This site on adenylate kinase from Chromohalobacter salexigens poses a mixed chemical problem. Arginines, which need water or polar partners, lie beside nonpolar leucine, valine and methionine side chains and stretches of exposed backbone. A binder, here a nanobody, has to accommodate them all.

Target sequence: MRLILLGAPGAGKGTQAQFICERFDIPQISTGDMLRAAVKEGSELGLKVKEIMNSGGLVSDDIIIALVKERIAQPDCANGFLFDGFPRTIPQADAMKEANVKLDHVLEVAVDDEEIVTRLAGRRVHPGSGRVYHVDYNPPKEEGKDDVTGEALIQRDDDREATVRNRLSVYHEQTEPLVQYYREWAQQDPQTAPAYHRVEGTGSVEAIRQQVLTALEG

Starting nanobody: QGQLVESGGGLVQPGGSLRLSCADAGDTLGDASHAWYRQAPGKERELVARINLLGDTNYADFVKGRFTISRDNAKSTLYLQMNSLKPEDTAMYYCARSGGYGSGEESYTYWGQGTRVTVSA

Predicted complex (target, then binder):
């Protein structure tokens, strides 16, 4: 099971990533964690990346793909892997394809922008406990107060509507083109492309999980 | 429409402190290099501090231990703690994020709109 996970911030990707990794016994790979691990191990490529970054240089896509290939060759990837946050650009996706990094699935967790705004902008947190409420979907018994302590609830700065809409704009400019890249590849050359799946990220966590299982196992 | 949003600027007396914040709308704060730059009127933009995706920090010589760059990945926020402020620190302060896996100025493809810091007697 070798897959890429795509979706906007607030779409519920992280919850589904944990579920998929546990279900299929595969690691979740972030490029930041991969680079840090390669540097810590002292691999030839990891040491080269450290030198380039400490000197203020730019790490090429070729070096990144080489590190990805080293990473997925590790024993914990024997059943596959899940990428989150890579590739980030069309050139990186092309480089993966050209290097024959095999993928079985691309999974998009899709949520309408307005639903994401509603989810995040309505979120309220009790700072001391971390308990989470929502003004519409999971309201506190008394407006603005934690059910257990009676203390005030806050809205996180990054949950403010303007901030959320800015994050969605970034997603549509930078990540959404990758959705089209993999969808078009699957349409044009289904024999070589990973299977493309779109699941609706609305509803309960369990309902979304069932859609994910149907896509990946069906 | 910027991906990065700075806040925390303002007017402060010499010797005072400010903490600048930069909300990074991207979900991969730990997968990028970040920096603070500043630009005083009539001067070129200059590096203040950077933190690369490995977590290594670098500071301009003029900082002399007065400023500290940090990240909080859970809040998707970059910080600059500015202590012992001087009139020479008066400038527009910008946060920046790399688009690739580099940490030099040429790798920073996303920039905020800036927040003004004024240090006056």
């Amino acid at each position: 099971m070798r897959l890429i996970l795509l979706g906007a911030p607030g779409a519920g990707k992280g919850t589904q990533a944990q579920f998929i990794c546990e279900r299929f016994d595969i690691p979740q790979i972030s490029t930041g964690d991969m680079l840090r691990a390669a540097v810590k191990e002292g691999s030839e490529l990891g040491l080269k990346v450290k030198e380039i970054m400490n000197s203020g240089g730019l790490v090429s896509d070729d070096i990144i793909i080489a590190l990805v290939k080293e990473r997925i060759a590790q024993p914990d990837c024997a059943n596959g892997f899940l990428f989150d946050g890579f590739p980030r650009t069309i050139p990186q996706a092309d480089a993966m394809k050209e290097a024959n990094v095999k993928l079985d699935h691309v999974l998009e967790v899709a949520v309408d922008d307005e639903e994401i705004v509603t989810r995040l902008a309505g979120r309220r947190v009790h700072p001391g406990s971390g308990r989470v409420y929502h003004v519409d979907y999971n309201p506190p018994k008394e407006e603005g107060k934690d059910d257990v302590t009676g203390e005030a609830l806050i809205q996180r700065d990054d949950d403010r509507e303007a901030t959320v809409r800015n994050r969605l704009s970034v997603y549509h400019e930078q990540t959404e083109p990758l959705v089209q890249y993999y969808r078009e590849w699957a349409q044009q050359d289904p024999q070589t492309a990973p299977a493309y799946h779109r699941v609706e990220g609305t509803g309960s966590v369990e309902a979304i999980r069932q859609q994910v299982l149907t896509a990946l196992e069906g | 429409q910027g991906q990065l949003v700075e806040s925390g600027g303002g007017l402060v007396q010499p010797g005072g402190s400010l903490r600048l914040s930069c909300a990074d709308a991207g979900d991969t704060l730990g997968d990028a290099s970040h920096a603070w730059y500043r630009q005083a009127p009539g001067k070129e933009r200059e590096l203040v501090a950077r933190i690369n995706l490995l977590g290594d920090t670098n500071y301009a010589d003029f900082v002399k231990g007065r400023f500290t760059i940090s990240r909080d990945n859970a809040k998707s926020t970059l910080y600059l703690q500015m202590n012992s402020l001087k009139p020479e620190d008066t400038a527009m302060y910008y946060c920046a994020r790399s688009g690739g896996y580099g940490s030099g100025e040429e790798s920073y493809t996303y920039w905020g709109q800036g927040t003004r810091v004024t240090v006056s007697a």

Every structure and binding effect described here is computed, not measured. Numbering runs sequentially along each chain, not by an antibody scheme, and CDR1 to CDR3 are the nanobody's binding loops. Each round makes its substitutions in the best design so far and is judged against it.

Problem 1. Is the variant with Ser33 to Tyr in CDR1 and Arg50 to His in CDR2 predicted to bind worse than the starting nanobody?

Solution. Yes, worse. Originally, Ser33 grazes target Met53, and Arg50 grazes target Asn54 and Gly56. The variant has no reliable pose, and those faint contacts do not explain why. Both substitutions are dropped.

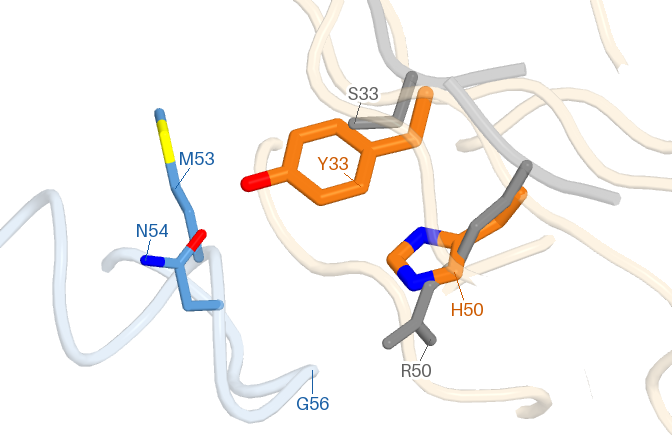
Ser33 to Tyr and Arg50 to His near target Met53, Asn54 and Gly56, with old side chains gray, new ones orange and target residues blue. Only one of the repeated predictions is pictured each time, with dashes for its possible hydrogen bonds; only those that persist from model to model count as bonds in the text.

Problem 2. Do Ser103 to Arg and Ser107 to Arg, both in CDR3, strengthen predicted binding?

Solution. No, it gets weaker. Ser103 hydrogen-bonds to the backbone of target Met53 and Gly57, while Ser107 brushes target Leu58. The variant cannot be placed confidently, perhaps because long cationic side chains suit an arginine-rich site poorly. The serines stay.

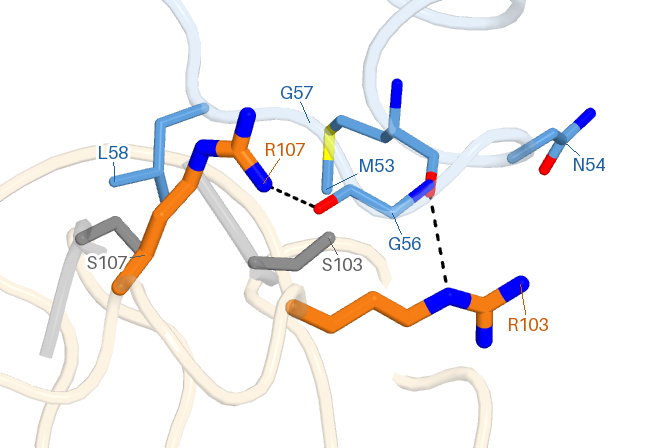
Ser103 to Arg and Ser107 to Arg near target Met53, Gly57 and Leu58.

Problem 3. Are Thr28 to Asn and Ala32 to Tyr in CDR1, with Glu105 to Asp in CDR3, bad news for predicted binding?

Solution. No, they are good news, and all are kept. Where Ala32 hardly reaches target Arg88, Tyr32 packs against it and hydrogen-bonds to it. Asn28 skims target Asp84 and Gly85, and position 105 makes no lasting contact either way. Binder Asp27 also gains a salt bridge to target Lys13, and binder Asp31 a hydrogen bond to target Ser30. An aromatic ring against arginine plausibly helps, but its contribution is not isolated.

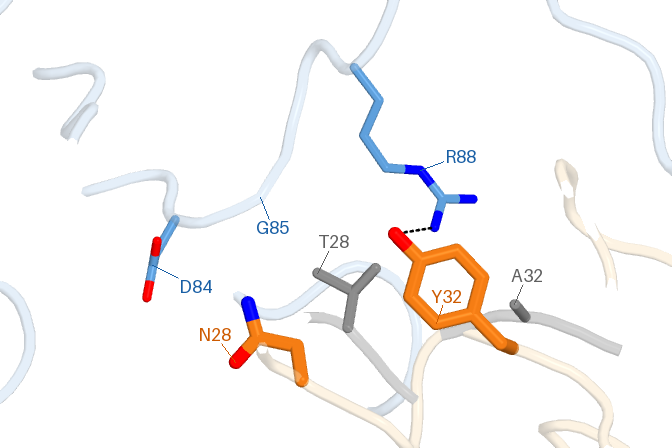
Thr28 to Asn and Ala32 to Tyr beside target Asp84, Gly85 and Arg88.

Problem 4. Does the nanobody lose or gain predicted affinity with Leu53 to Tyr in CDR2, plus Tyr101 to Glu and Ser107 to Ile in CDR3?

Solution. It loses a great deal, has no dependable pose and is discarded. Leu53 normally rests against target Leu35 and Met53. Tyr101 nestles among target Leu35, Val59 and Ile64 and hydrogen-bonds to target Thr31 and Arg88. Burying glutamate's charge in that largely nonpolar pocket is probably costly.

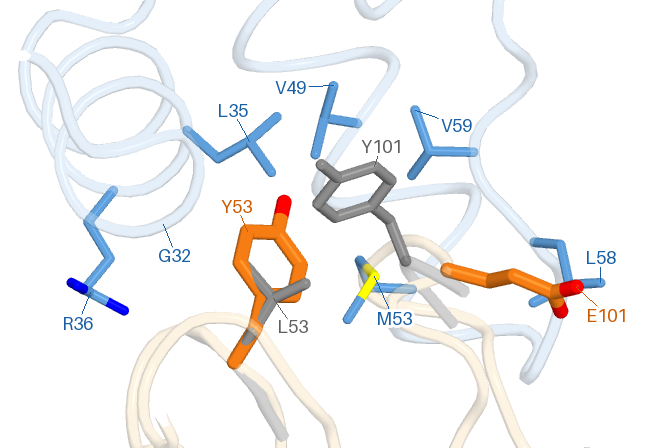
Tyr101 to Glu and Leu53 to Tyr, overlaid on the earlier pose, near target Leu35, Met53 and Val59.

Problem 5. Is predicted binding worse with Asn52 to Gln in CDR2 and Gly102 to Ile in CDR3?

Solution. Yes, far worse, so neither is kept. Asn52 lies against target Met53, and Gly102 lightly touches target Met53, Gly57 and Leu58. No trustworthy pose emerges for the variant. A branched side chain replacing glycine may crowd this surface or restrict the loop's bend.

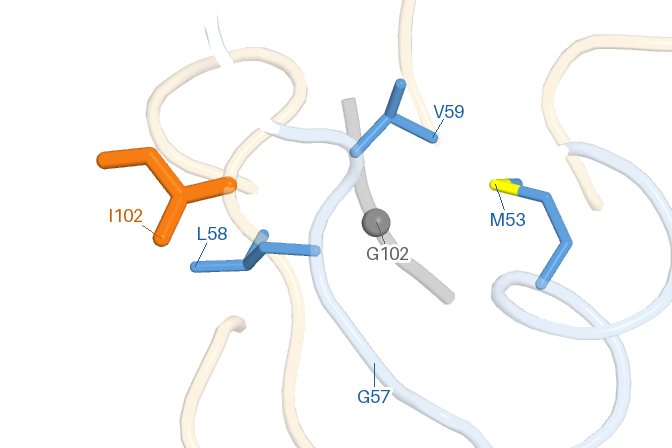
Gly102 to Ile, overlaid on the earlier pose, near target Met53, Gly57 and Leu58.

Problem 6. Do Asn28 to Ser in CDR1 and Tyr110 to His in CDR3 strengthen modelled binding?

Solution. No, it weakens, and both are dropped. Ser28 loses asparagine's faint contacts, while His110, like the tyrosine, only brushes target Gln174. Binder Tyr32 loses its hydrogen bond to target Arg88, but binder Leu54 gains packing against target Leu35 and Lys50. These mixed changes give no clear cause.

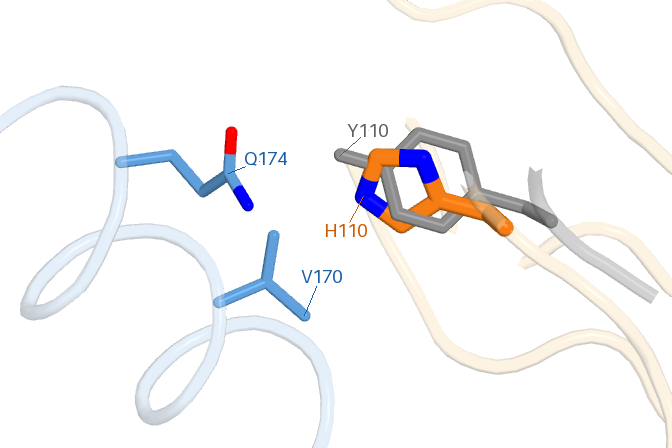
Tyr110 to His beside target Val170 and Gln174.

Problem 7. Are Asp27 to Glu and Tyr32 to Arg, both in CDR1, bad news for predicted binding?

Solution. Yes, very bad news. Asp27 pairs with target Lys13 and Tyr32 leans on target Arg88, but the variant's placement is uncertain. Glutamate preserves the charge, whereas arginine puts like charge near target Arg88, so repulsion is a reasonable suspect. Neither is retained.

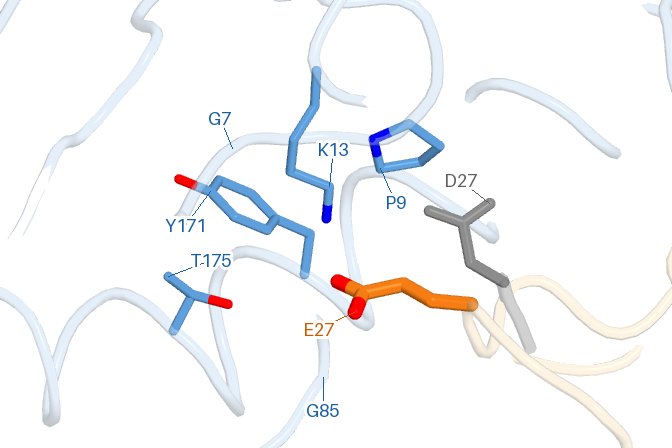
Asp27 to Glu near target Pro9, Lys13 and Tyr171.

Problem 8. Does the Asp27 to Val variant lose or gain predicted affinity?

Solution. It gains, and becomes the best design so far. The salt bridge to target Lys13 disappears, and Val27 makes no stable contact. Binder Gln3 replaces binder Ala25 in hydrogen-bonding to target Arg167, binder Asp31 gains a bond to target Thr31's backbone, and binder Leu54 reaches target Leu35. Binder Tyr32 loses its hydrogen bond to target Arg88. The benefit seems indirect, perhaps from the interface resettling.

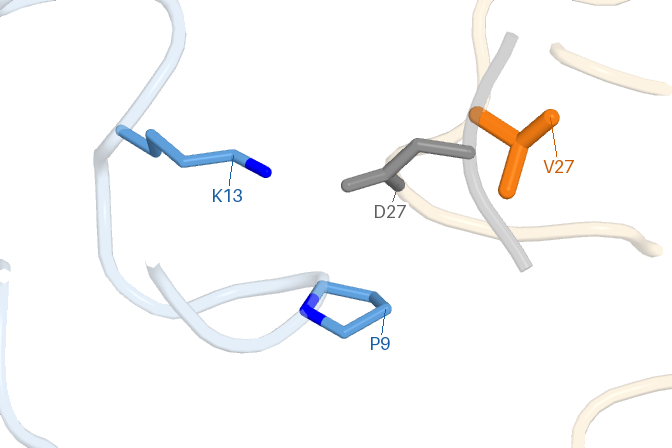
Asp27 to Val near target Pro9 and Lys13.

Problem 9. Is the variant with Gly30 to His and Asp31 to His in CDR1 expected to bind worse?

Solution. Yes, far worse, and it is set aside without a credible pose. Gly30's backbone hydrogen-bonds to target Arg36, while Asp31 bonds to target Ser30, Arg88 and the backbone of Thr31 and Gly32. Bulky rings probably cannot fit this close polar network.

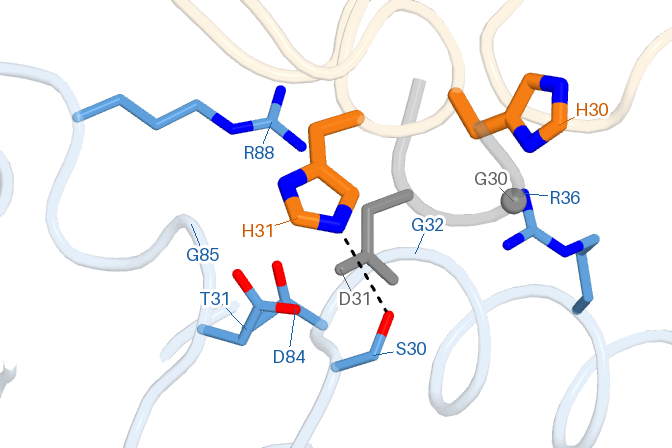
Gly30 to His and Asp31 to His among target Ser30, Gly32, Arg36 and Arg88.

Problem 10. Does Ser103 to Phe in CDR3 strengthen predicted binding?

Solution. No, it gets much weaker, so serine stays. Phenylalanine lacks the hydroxyl that bonds to target Met53's backbone, and the variant finds no convincing pose. The loop, as it stands, may be unable to accommodate the ring.

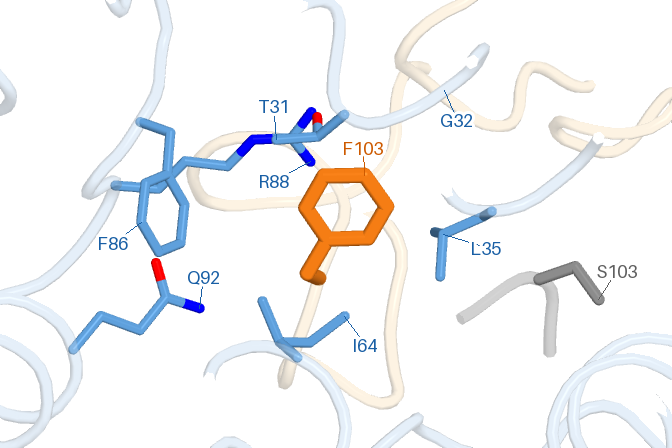
Ser103 to Phe, overlaid on the earlier pose, with target Leu35, Ile64, Phe86 and Arg88.

Problem 11. Are Tyr101 to Phe, Ser103 to Tyr and Ser107 to Gln, all in CDR3, bad news for modelled binding?

Solution. Yes, very bad news, and all are dropped. The variant, whose pose is unresolved, gives up the hydroxyl linking Tyr101 to target Thr31 and Arg88. It also enlarges serines lying by target Met53 and Gly57. Either lost bonds or added bulk could be responsible.

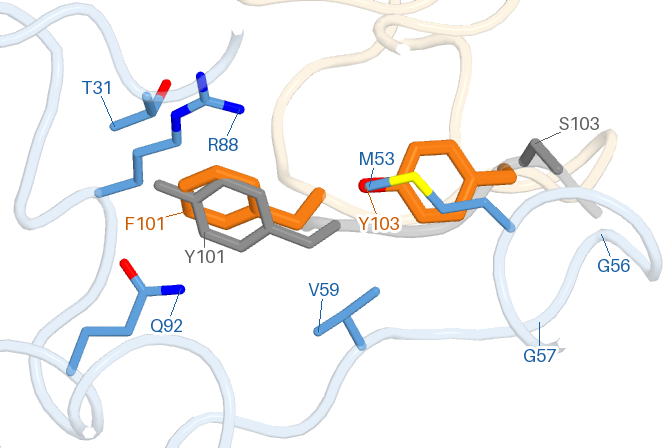
Tyr101 to Phe and Ser103 to Tyr near target Thr31, Met53 and Arg88.

Problem 12. Is predicted affinity lost or gained with Leu53 to His, Tyr101 to Phe and Tyr110 to Arg?

Solution. Much is lost, and none is kept. Tyr101's hydroxyl goes again, a polar ring replaces the leucine against target Leu35 and Met53, and arginine replaces a tyrosine now hydrogen-bonded to target Gln174. Without a reliable pose or separate substitutions, the blame cannot be divided.

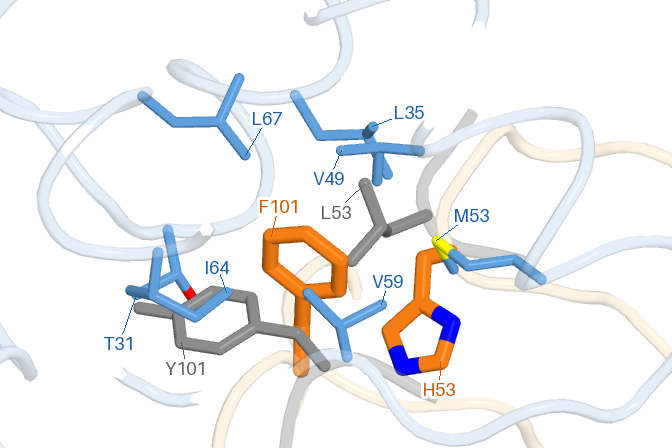
Tyr101 to Phe and Leu53 to His near target Thr31, Leu35 and Met53.

Problem 13. Is computed binding worse with Tyr101 to Asp and Ser103 to Leu?

Solution. Yes, far worse, and the variant, which cannot be placed with confidence, is discarded. Aspartate is probably too short and too charged to replace a ring against target Leu35, Val59 and Ile64. Leucine's side chain also cannot hydrogen-bond to target Met53's backbone.

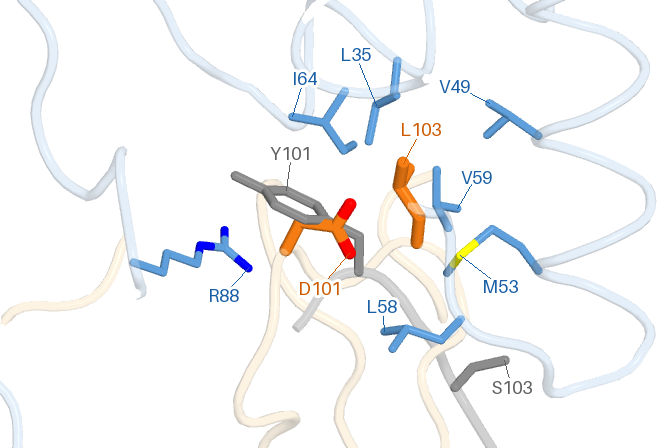
Tyr101 to Asp and Ser103 to Leu, overlaid on the earlier pose, near target Met53, Val59 and Ile64.

Problem 14. Do Gly30 to Asp and Asp31 to Asn strengthen predicted binding?

Solution. No, it gets much weaker, and both are dropped. Asp30 forms a salt bridge with target Arg36 in place of glycine's backbone hydrogen bond. Asn31 keeps the bonds to target Gly32 and Arg88 but loses those to target Ser30 and Thr31. Apparently the new ion pair does not repay the disturbed network.

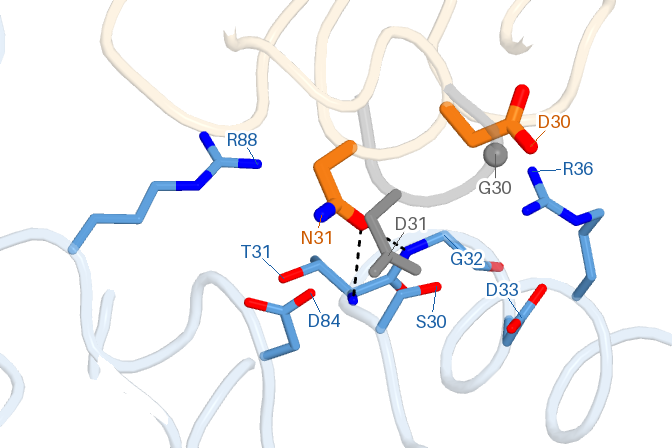
Gly30 to Asp and Asp31 to Asn beside target Ser30, Thr31 and Arg36.

Problem 15. Are Ser98 to Phe and Ser103 to Phe, both in CDR3, bad news for predicted binding?

Solution. No, they are good news, and both carry forward. Unlike Ser98, Phe98 reaches target Arg88, though only just. Phe103 trades serine's bond to target Met53 for packing against target Gly56 and backbone hydrogen bonds with target Gly57 and Leu58. Binder Gly99's backbone now bonds to target Arg88 and Gln92, and binder Tyr108 meets target Thr89. Losses include binder Asp56's salt bridge to target Lys50. Since Phe103 alone fares badly in round 10, Phe98 makes the difference, perhaps by reshaping the loop.

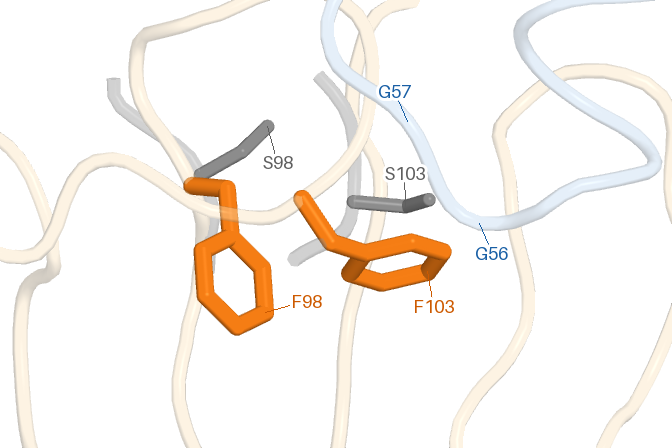
Ser98 to Phe and Ser103 to Phe, with the old binder overlaid on the new pose, and target Gly56 and Gly57.

Problem 16. Does the variant with Asp56 to Glu in CDR2 and Tyr101 to Gln lose or gain predicted affinity?

Solution. It loses heavily, lacks a dependable pose and is dropped. Asp56 only skims target Asn54, whereas Tyr101's pocket now includes target Phe86. Losing the ring is the likelier cause, since glutamine, though uncharged, offers little nonpolar surface.

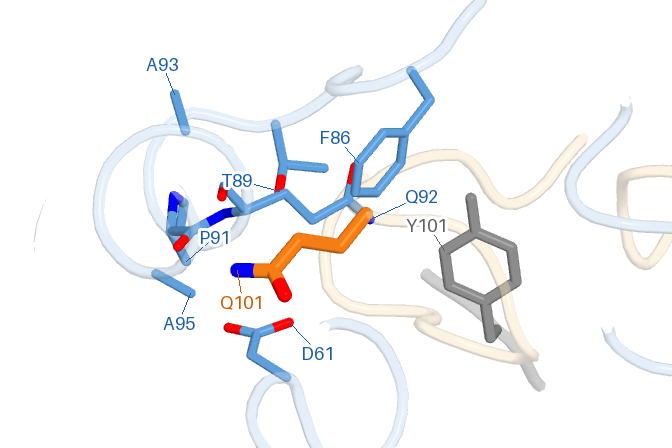
Tyr101 to Gln, overlaid on the earlier pose, with target Phe86, Thr89 and Gln92.

Problem 17. Is predicted binding worse with His34 to Tyr in CDR1 and Asp56 to Phe in CDR2?

Solution. No, it is better, and both are kept. Phe56 spreads across target Asn54, Ser55 and Gly56, a stretch that aspartate scarcely reaches. Position 34 has no persistent target contact before or after. The broader packing plausibly explains the gain, though Tyr34 could help from within the nanobody.

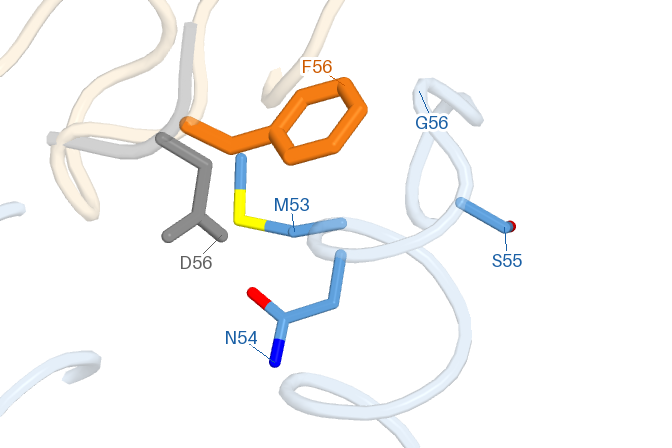
Asp56 to Phe beside target Asn54, Ser55 and Gly56.

Problem 18. Do Phe56 to Ser in CDR2, with Phe103 to Ser and Tyr108 to Phe in CDR3, strengthen modelled binding?

Solution. No, it gets much weaker, and none is kept. Ser56 exchanges broad packing for a hydrogen bond to target Asn54, Ser103 merely grazes target Gly56 and Gly57, and Phe108 holds target Thr89 but loses target Pro91. Backbone bonds from binder Gly99 and Gly100 to target Gln92 and Arg88, respectively, also vanish. The new polar contacts seem a poor trade for aromatic coverage.

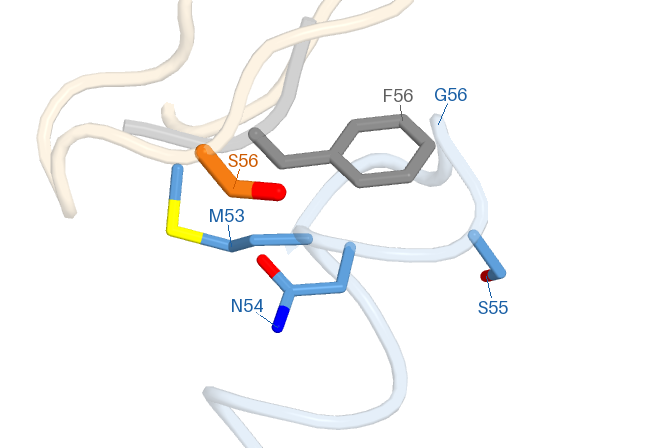
Phe56 to Ser beside target Asn54, Ser55 and Gly56.

The best design overall comes from round 17 and is predicted to bind far better than the start, in a confidently modelled pose. It carries Asp27 to Val, Thr28 to Asn, Ala32 to Tyr, His34 to Tyr, Asp56 to Phe, Ser98 to Phe, Ser103 to Phe and Glu105 to Asp.

Final nanobody: QGQLVESGGGLVQPGGSLRLSCADAGVNLGDYSYAWYRQAPGKERELVARINLLGFTNYADFVKGRFTISRDNAKSTLYLQMNSLKPEDTAMYYCARFGGYGFGDESYTYWGQGTRVTVSA

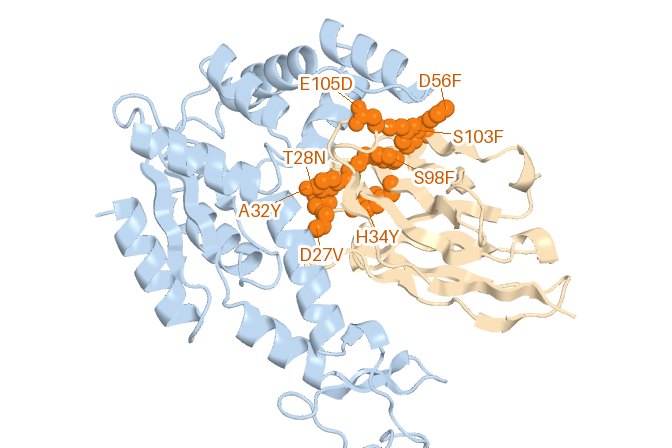
The final complex, with the target pale blue, the binder pale orange and side chains that differ from the start as orange spheres.

At the centre of this interface, the predictions favor tyrosine at binder position 101, with its ring against target Leu35, Val59, Ile64 and Phe86 and its hydroxyl toward target Thr31 and Arg88. Every variant replacing it fares far worse, although each also carries other substitutions. In CDR1, they favor compact Gly30 and Asp31 for hydrogen bonding, Tyr32 against target Arg88, and valine over aspartate at 27. In CDR2, nonpolar Leu53 and Leu54 cover target Leu35, Val39 and Met53.

Around that core, the predictions favor aromatic rings: binder Phe56 and Phe103 around target Gly56, with Phe103 accompanied by Phe98, and binder Tyr108 against target Thr89 and Pro91. They disfavor the variants that add arginine near this already cationic site, enlarge binder Gly30 or Gly102, or give up packing and established hydrogen bonds for an isolated polar contact.